Biochemist: The surface this nanobody covers is a patch of helix and loop on an ERCC4 domain-containing protein, with acidic side chains lying beside hydrophobic ones.

The target's sequence is: MTRIQIDTRQQVGKHANIDSWFDSHGIEYFYQKLDFGDYAEVDNGGNIVVDSKQDMQEVAGNVGHDHARFVRECDRAAEAGYRLYILVEEHPEYADRDLLATWVSGVCRRCRKCDPLESKCVARRFKPLNGPTLRKIIDRIEYDHGARFLFCDKRDTARVICNLLGVKYEE

The starting nanobody is: QLQLVESGGGLVQAGGSMRLSCAASGSIPTIFGGWHRQAPGKQRELVAAIRDDNIYYDDSVKGRFTISRDNTKNTVYLQMNSLKVEDTAVYYCARVTSVGGLKYYWGQGTQVTVSS

Backbone model:
């Protein structure tokens, strides 16, 4: 038996598409608190956990405003011997990290008082994180804290989780 | 399949100008066009990129380089003005398609040499 443990802080209704995909593809899963990450395989001694992010805006908040909390989770996983994947349900093309340099945050997309991809902001004390800076921060986190960032289309999230965890699914 | 044909490049004096072209064969549109460069002994670096309405330039080339595209020719251009000796590198075009899944294509590389 191969089951996926889903962290209880994941709201069931908010991830209904993932649960539905698991149900229709023969995946057994249950909700129980995880020390780190959102998804883990629990029956076969796996050392991989997946933490999902719904979009790049959530990533920017986590690695910017909430940086210390985010890297502490990465460090806890690494210290426990786990590979932590940060799976972003957007922009599968960011498998090539250089494409991320063209991402623009929602704040800057709406503001446009300066070039959003410049390093400095004319309207705010601190420039919102945009692709060029975010790319560098992600690379530093991977180097210093051992997490790995992956990107997929949201329609593929459940399948990618299974692939990362080594959980077989019915076609 | 997408085949890239890069053109332009060569030797130019500092302060001069040069235009690189990256034509994609066939009618398959690309969602991304970018130029990377690699100087001897250095890591490859993204110089400029265009995706939808968003254009990125590395700080070292801002105000001097302009990336553009002509969708009727499926071609991406890099106009390089006010060239400096430190711009000397092999320049690689990169294009990305979404037809049939995401596919990343690289050009063969074009030497740009800026002499003082």
């Amino acid at each position: 038996m191969t089951r996926i443990q889903i962290d209880t802080r994941q709201q069931v209704g908010k991830h209904a598409n993932i649960d539905s995909w698991f149900d229709s593809h023969g995946i057994e899963y249950f909700y129980q608190k995880l020390d780190f990450g959102d998804y883990a395989e629990v029956d076969n001694g796996g050392n991989i956990v997946v933490d999902s992010k719904q979009d790049m805006q959530e990533v920017a908040g986590n690695v910017g405003h909430d940086h210390a909390r985010f890297v502490r989770e990465c460090d806890r996983a690494a210290e426990a011997g786990y590979r932590l994947y940060i799976l972003v349900e957007e922009h599968p093309e960011y498998a090539d990290r250089d494409l991320l340099a063209t991402w623009v945050s929602g704040v800057c997309r709406r503001c446009r008082k300066c070039d959003p991809l410049e390093s400095k902001c004319v309207a705010r004390r601190f420039k919102p994180l945009n692709g060029p800076t975010l790319r560098k921060i992600i690379d530093r986190i991977e180097y210093d804290h051992g997490a790995r960032f992956l990107f997929c289309d949201k329609r593929d999230t459940a399948r990618v989780i299974c692939n990362l965890l080594g959980v077989k699914y019915e076609e | 399949q997408l085949q890239l044909v890069e053109s332009g490049g060569g030797l130019v004096q500092a302060g001069g100008s040069m235009r690189l072209s990256c034509a994609a064969s066939g009618s398959i549109p690309t969602i991304f066009g970018g130029w990377h460069r690699q100087a001897p002994g250095k890591q490859r670096e993204l110089v400029a990129a265009i995706r939808d309405d968003n254009i990125y330039y590395d700080d070292s080339v801002k105000g001097r380089f302009t990336i553009s595209r002509d969708n009727t020719k499926n071609t991406v251009y890099l106009q390089m003005n006010s060239l400096k000796v430190e711009d000397t590198a092999v320049y690689y075009c990169a294009r990305v398609t979404s037809v049939g899944g995401l596919k990343y294509y690289w050009g063969q590389g074009t030497q740009v040499t800026v002499s003082s």

Structural biologist: All the structures are computed, and so is every judgment that a change strengthens, weakens or preserves binding; nothing is measured. Numbering runs sequentially along each chain and follows no antibody scheme.

Biochemist: Suppose someone puts R51L, N54G and Y104R into the nanobody. Is that an upgrade?

Structural biologist: No, a large predicted downgrade. In CDR2, Arg51 starts out salt-bridged to the target's Glu93, hydrogen-bonded to its Tyr94 and resting against its Thr102, while Asn54 bonds to that threonine's backbone. In CDR3, Tyr104 hydrogen-bonds to target Asp96. The mutant cannot be placed reliably, so the blame cannot be divided. The start remains the working design.

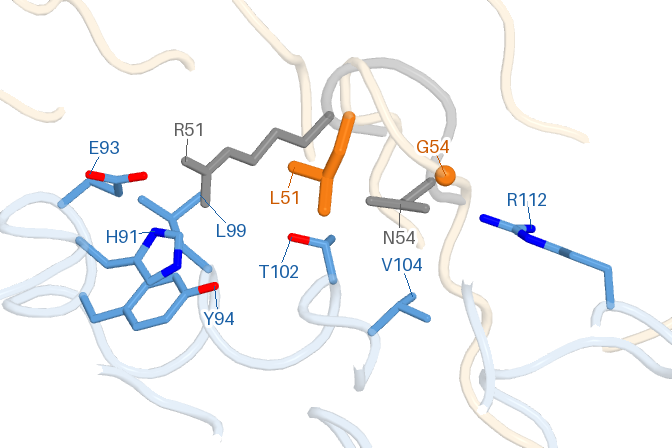
R51L and N54G laid onto the earlier design's pose near target Glu93, Tyr94 and Thr102, with old side chains gray, new ones orange and target residues blue. In every panel, a dashed line is a polar contact in that particular model; the text goes by what most predictions agree on, which may be fewer bonds.

Biochemist: Does a mutant with I31Y and N54G retain, exceed or fall short of the working design's binding?

Structural biologist: It is predicted to fall far short, and its position on the target is uncertain. Ile31 in CDR1 has no steady contact to lose, whereas Asn54 touches target Thr102 and Val104. Glycine may give up that grip and loosen the loop, or the bulky tyrosine may fit poorly.

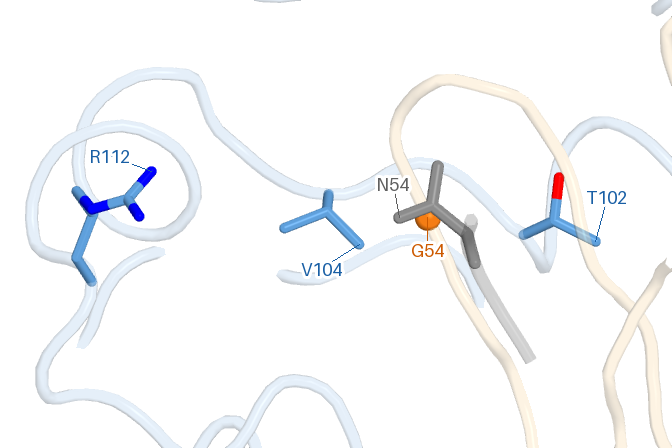
N54G beside target Thr102, Val104 and Arg112.

Biochemist: Should I expect N54I to leave binding intact, or change it?

Structural biologist: Expect it to stay about intact. The hydrogen bond to the backbone of target Thr102 goes, but isoleucine lies against the target's Thr102, Val104 and Leu117. Hydrophobic contact seems to compensate for the polar bond. The change is not carried forward.

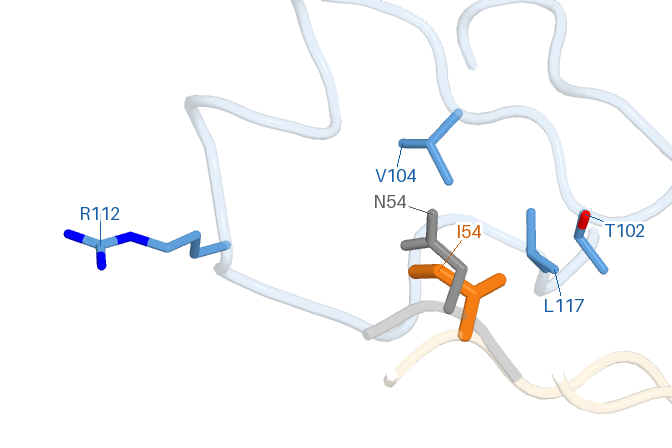
N54I among target Thr102, Val104 and Leu117.

Biochemist: Would Y104R by itself be an upgrade?

Structural biologist: Yes, a large one in the prediction. Where tyrosine hydrogen-bonds to target Asp96, arginine forms salt bridges with both Asp96 and Asp98 of the target. A positive charge between neighbouring carboxylates plausibly explains the gain. Elsewhere, binder Arg51 now touches target Leu99, and binder Tyr56 loses its hydrogen bond to target Arg135. This becomes the working design.

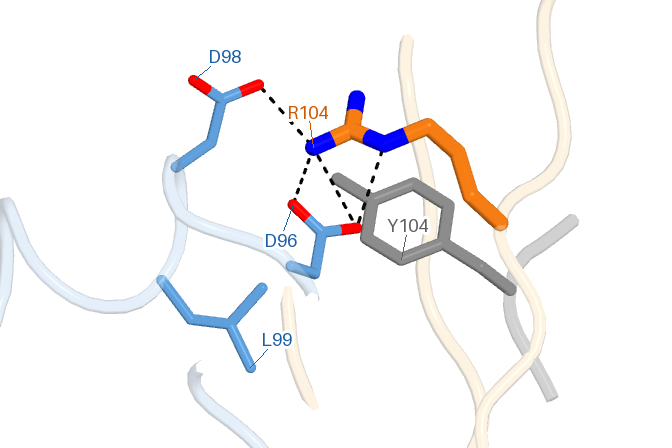
Y104R with target Asp96, Asp98 and Leu99.

Biochemist: Does adding Y56R match that design, beat it or fall short?

Structural biologist: Its computed binding falls far short. The Tyr56 ring in CDR2 sits against target Ala101 and Pro132, and with arginine no dependable arrangement emerges. A flexible, charged side chain probably suits that nonpolar spot badly, especially with target Arg135 nearby.

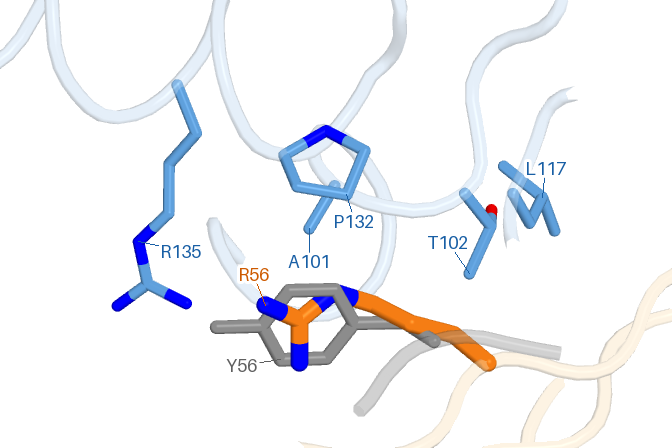
Y56R near target Ala101, Pro132 and Arg135.

Biochemist: Should G33V, N54I and L102V together alter binding?

Structural biologist: Yes, for the better, as modelled. Ile54 again meets target Thr102, Val104 and Leu117. In CDR3, Val102 touches target Pro92 as well as the Glu93 that leucine reaches. Val33 in CDR1 makes no lasting contact, so any effect is presumably indirect. Binder Ile31 also settles against target Glu93, and binder Asp53 pairs with target Arg112, though binder Arg104 loses its packing against target Asp98. No single change can take the credit, and all three enter the working design.

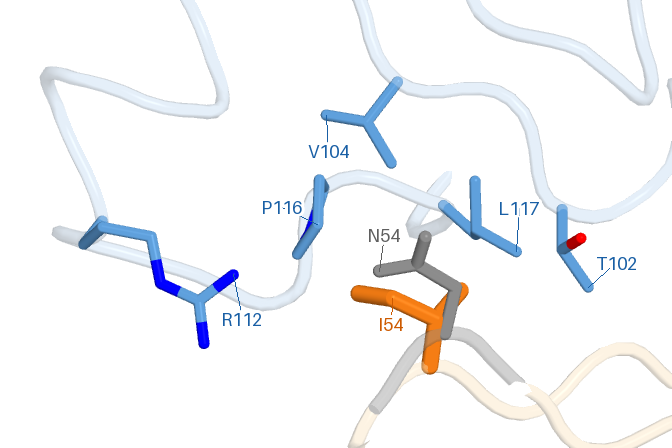
N54I with target Thr102, Val104, Pro116 and Leu117.

Biochemist: Suppose S98R goes in next. Is that a step up?

Structural biologist: No, a predicted step down. Ser98 in CDR3 hydrogen-bonds to target Glu93. Arginine makes salt bridges to the target's Glu93 and Asp153, but the bridge from binder Asp53 to target Arg112 disappears. In this setting, the new charge pairs may not repay the disturbance elsewhere.

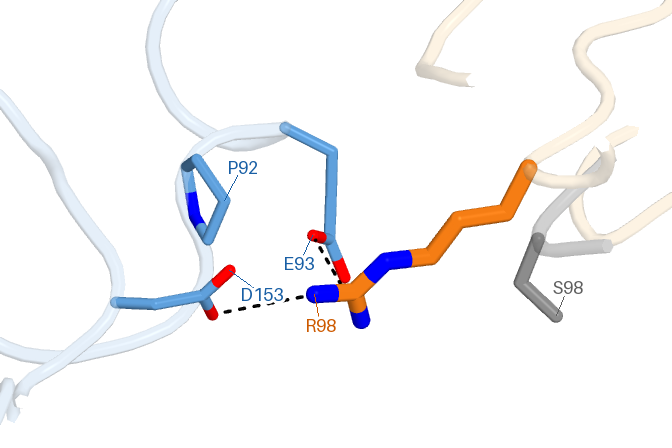
S98R beside target Pro92, Glu93 and Asp153.

Biochemist: How does V96K with S98R compare with the working design?

Structural biologist: It falls far below it in predicted binding. Binder Val96, in CDR3, rests on target Leu99. Lysine keeps that contact and adds salt bridges to target Asp96 and Asp98, while binder Arg98 pairs with target Glu93. Those contacts don't explain the loss. Perhaps lysine is costly to bury, or competes with binder Arg104 for the same acids.

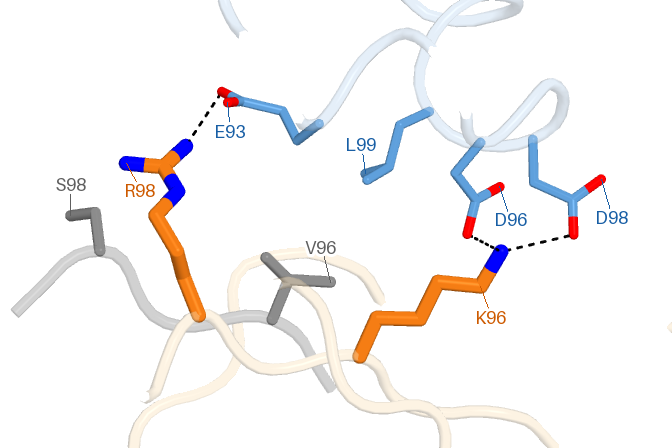
V96K and S98R with target Glu93, Asp96, Asp98 and Leu99.

Biochemist: Would F32H with I55L leave binding intact?

Structural biologist: No, it is expected to weaken. Phe32 in CDR1 lies against target Asp98 and Leu99, whereas histidine meets target Leu99 and Thr102, and binder Arg51 loses a hydrogen bond to that threonine. Residue 55 in CDR2 only grazes the target either way. The more polar ring is my suspect, but the changes aren't separated.

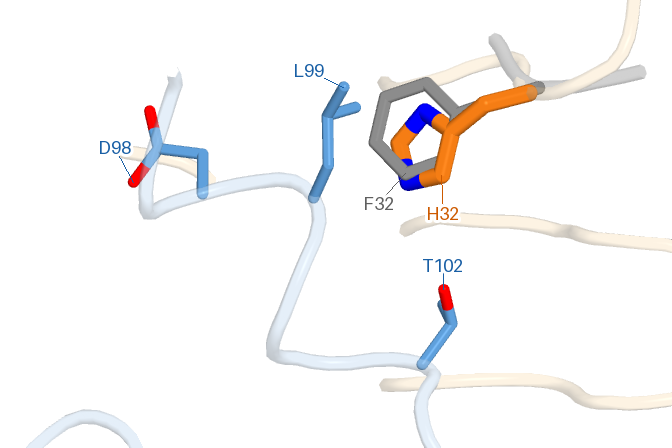
F32H against target Asp98, Leu99 and Thr102.

Biochemist: Is swapping in V102F an upgrade?

Structural biologist: No, the prediction is more of a wash. Phenylalanine covers the same target residues as valine, Pro92 and Glu93, while binder Ile31 loses touch with that glutamate. There appears to be room for a ring but no reward for it, so valine stays.

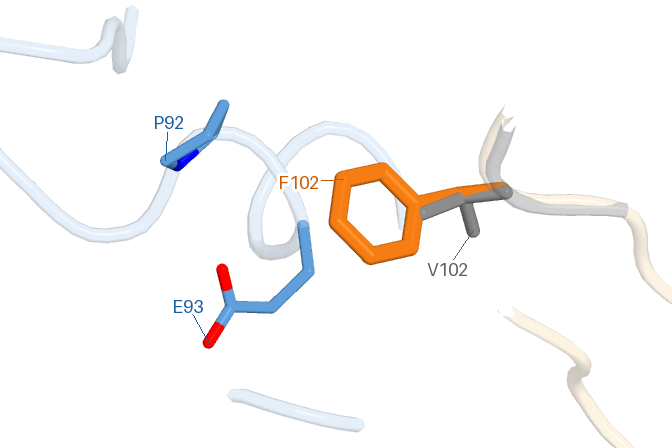
V102F at target Pro92 and Glu93, with the old binder laid onto the new pose.

Biochemist: Does the mutant with I31N and Y56V keep pace with the working design?

Structural biologist: It trails far behind in the prediction. Asn31 gives up isoleucine's contact with target Glu93. Val56 touches target Thr102, Leu117 and Pro132, but lacks tyrosine's contact with target Ala101 and its hydrogen bond to target Arg135, which is present again in the working design. Salt bridges from binder Asp53 and Asp59 to target Arg112 and Lys136 also vanish. Valine may be too short to hold this side in place, though Asn31 could contribute.

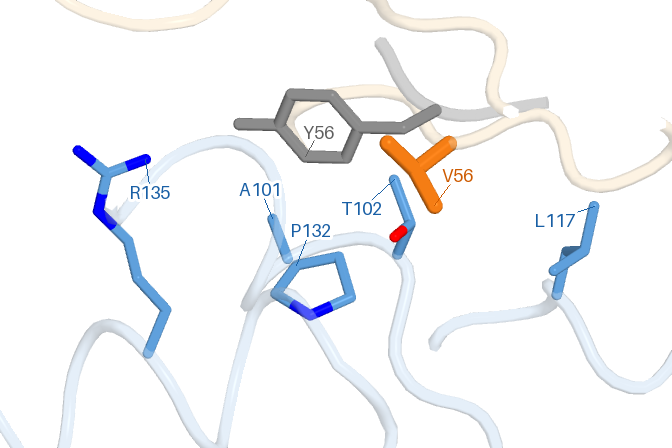
Y56V among target Ala101, Leu117, Pro132 and Arg135.

Biochemist: Should I expect R51K with I54G to shift binding?

Structural biologist: Yes, expect it to be much worse, with no trustworthy placement on the target. Binder Arg51 engages both the backbone and the charge of target Glu93, leans on its Tyr94 and hydrogen-bonds to its Thr102. Lysine keeps the charge but lacks arginine's flat, branched set of hydrogen-bond donors, while glycine removes Ile54's hydrophobic side chain. Either loss could matter.

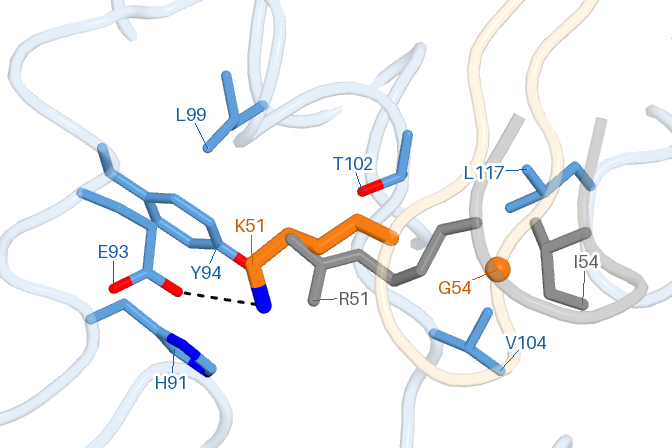
R51K and I54G near target Glu93, Tyr94, Thr102 and Leu117.

Biochemist: Suppose R51I, D53G and V102P come together. An improvement?

Structural biologist: No, a steep computed decline, and the complex is too uncertain to read. Isoleucine cannot reproduce Arg51's polar bonds, and glycine cannot replace Asp53's salt bridge to target Arg112. Proline might also distort CDR3 where it meets target Pro92 and Glu93. Their separate shares are unknown.

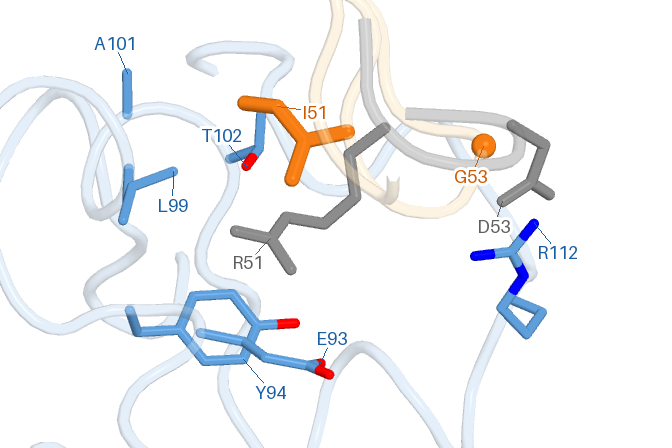
R51I and D53G laid onto the earlier design's pose, near target Glu93, Tyr94, Thr102 and Arg112.

Biochemist: Does F32S alone retain the working design's binding, exceed it or fall short?

Structural biologist: It falls short by a wide predicted margin. The ring covering target Asp98 and Leu99 is gone, and no convincing binding mode remains. Together with the histidine mutant, this suggests that binder position 32 needs a large nonpolar surface.

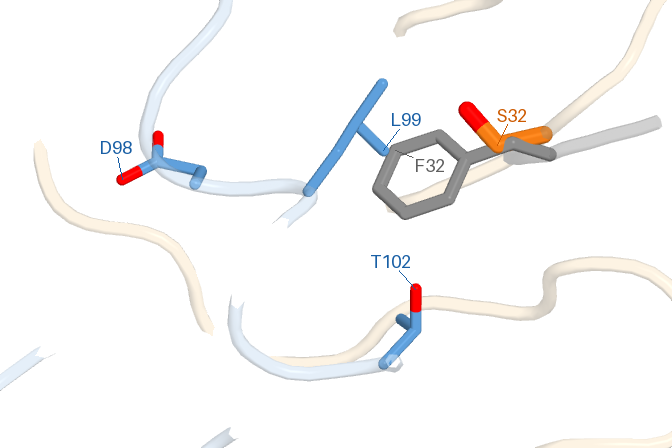
F32S beside target Asp98, Leu99 and Thr102.

Biochemist: Would S98R combined with R104Y leave binding as it is, or change it?

Structural biologist: Change it for the better, by prediction. Binder Arg98 trades serine's hydrogen bond for a salt bridge with target Glu93. Binder Tyr104 gives up arginine's salt bridges, but hydrogen-bonds to target Asp96 and lies against it and target Leu99. Both changes join the working design. Since S98R is unfavorable alongside Arg104, the two positions appear coupled. Perhaps this CDR3 accommodates either arginine better than both, though the contacts don't establish why.

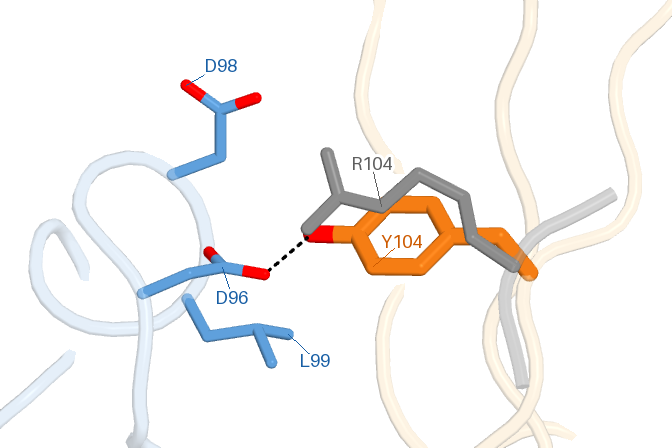
R104Y with target Asp96, Asp98 and Leu99.

Biochemist: And if someone swaps in Y104A, is that an upgrade?

Structural biologist: No, a large modelled downgrade. Alanine holds no steady contact, abandoning tyrosine's grip on target Asp96 and Leu99. Binder Arg51 also rearranges, exchanging hydrogen bonds to the target's Glu93 backbone and Thr102 for a salt bridge to its Glu93 and a bond to its Tyr94. Binder position 104 seems to need enough reach to bond with target Asp96, which tyrosine and arginine both have.

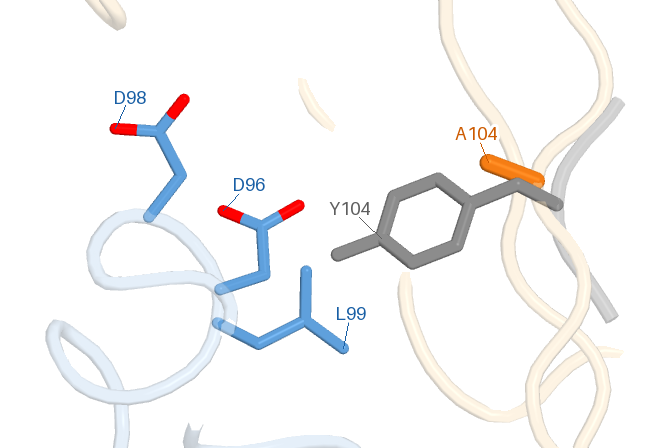
Y104A near target Asp96, Asp98 and Leu99.

Biochemist: Which design comes out best overall?

Structural biologist: The one carrying G33V, N54I, S98R and L102V, with its original Tyr104 restored. It is predicted to bind far better than the start, and its interface is modelled with confidence.

Its sequence is: QLQLVESGGGLVQAGGSMRLSCAASGSIPTIFVGWHRQAPGKQRELVAAIRDDIIYYDDSVKGRFTISRDNTKNTVYLQMNSLKVEDTAVYYCARVTRVGGVKYYWGQGTQVTVSS

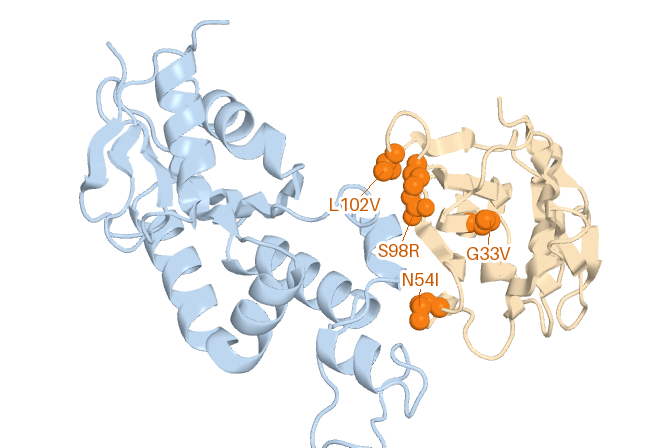
The whole final complex, with the target pale blue, the binder pale orange and side chains that differ from the start as orange spheres.

Biochemist: So what does this target want from a binder?

Structural biologist: The predictions favor nonpolar cover for target Leu99, supplied by binder Phe32, Val96 and Tyr104, with polar partners for the surrounding acids. Binder Arg51 and Arg98 address target Glu93, Tyr104 bonds to target Asp96, and framework His36 bonds to target Asp98. They also favor tyrosine at binder position 56, against target Ala101, Pro132 and Arg135. The best design pairs binder Asp53 and Asp59 with target Arg112 and Lys136, though neither aspartate is tested alone.

There is latitude at binder position 54, which takes asparagine or isoleucine, and at 102, which takes valine or phenylalanine. The predictions argue against serine at binder position 32, arginine at 56 and alanine at 104. Replacing Arg51, or putting glycine at 54 or lysine at 96, also looks risky, although that evidence comes from combined changes. Finally, they favor restraint with positive charge in CDR3: an arginine at either 98 or 104 fares better than arginines at both, even on this acidic surface.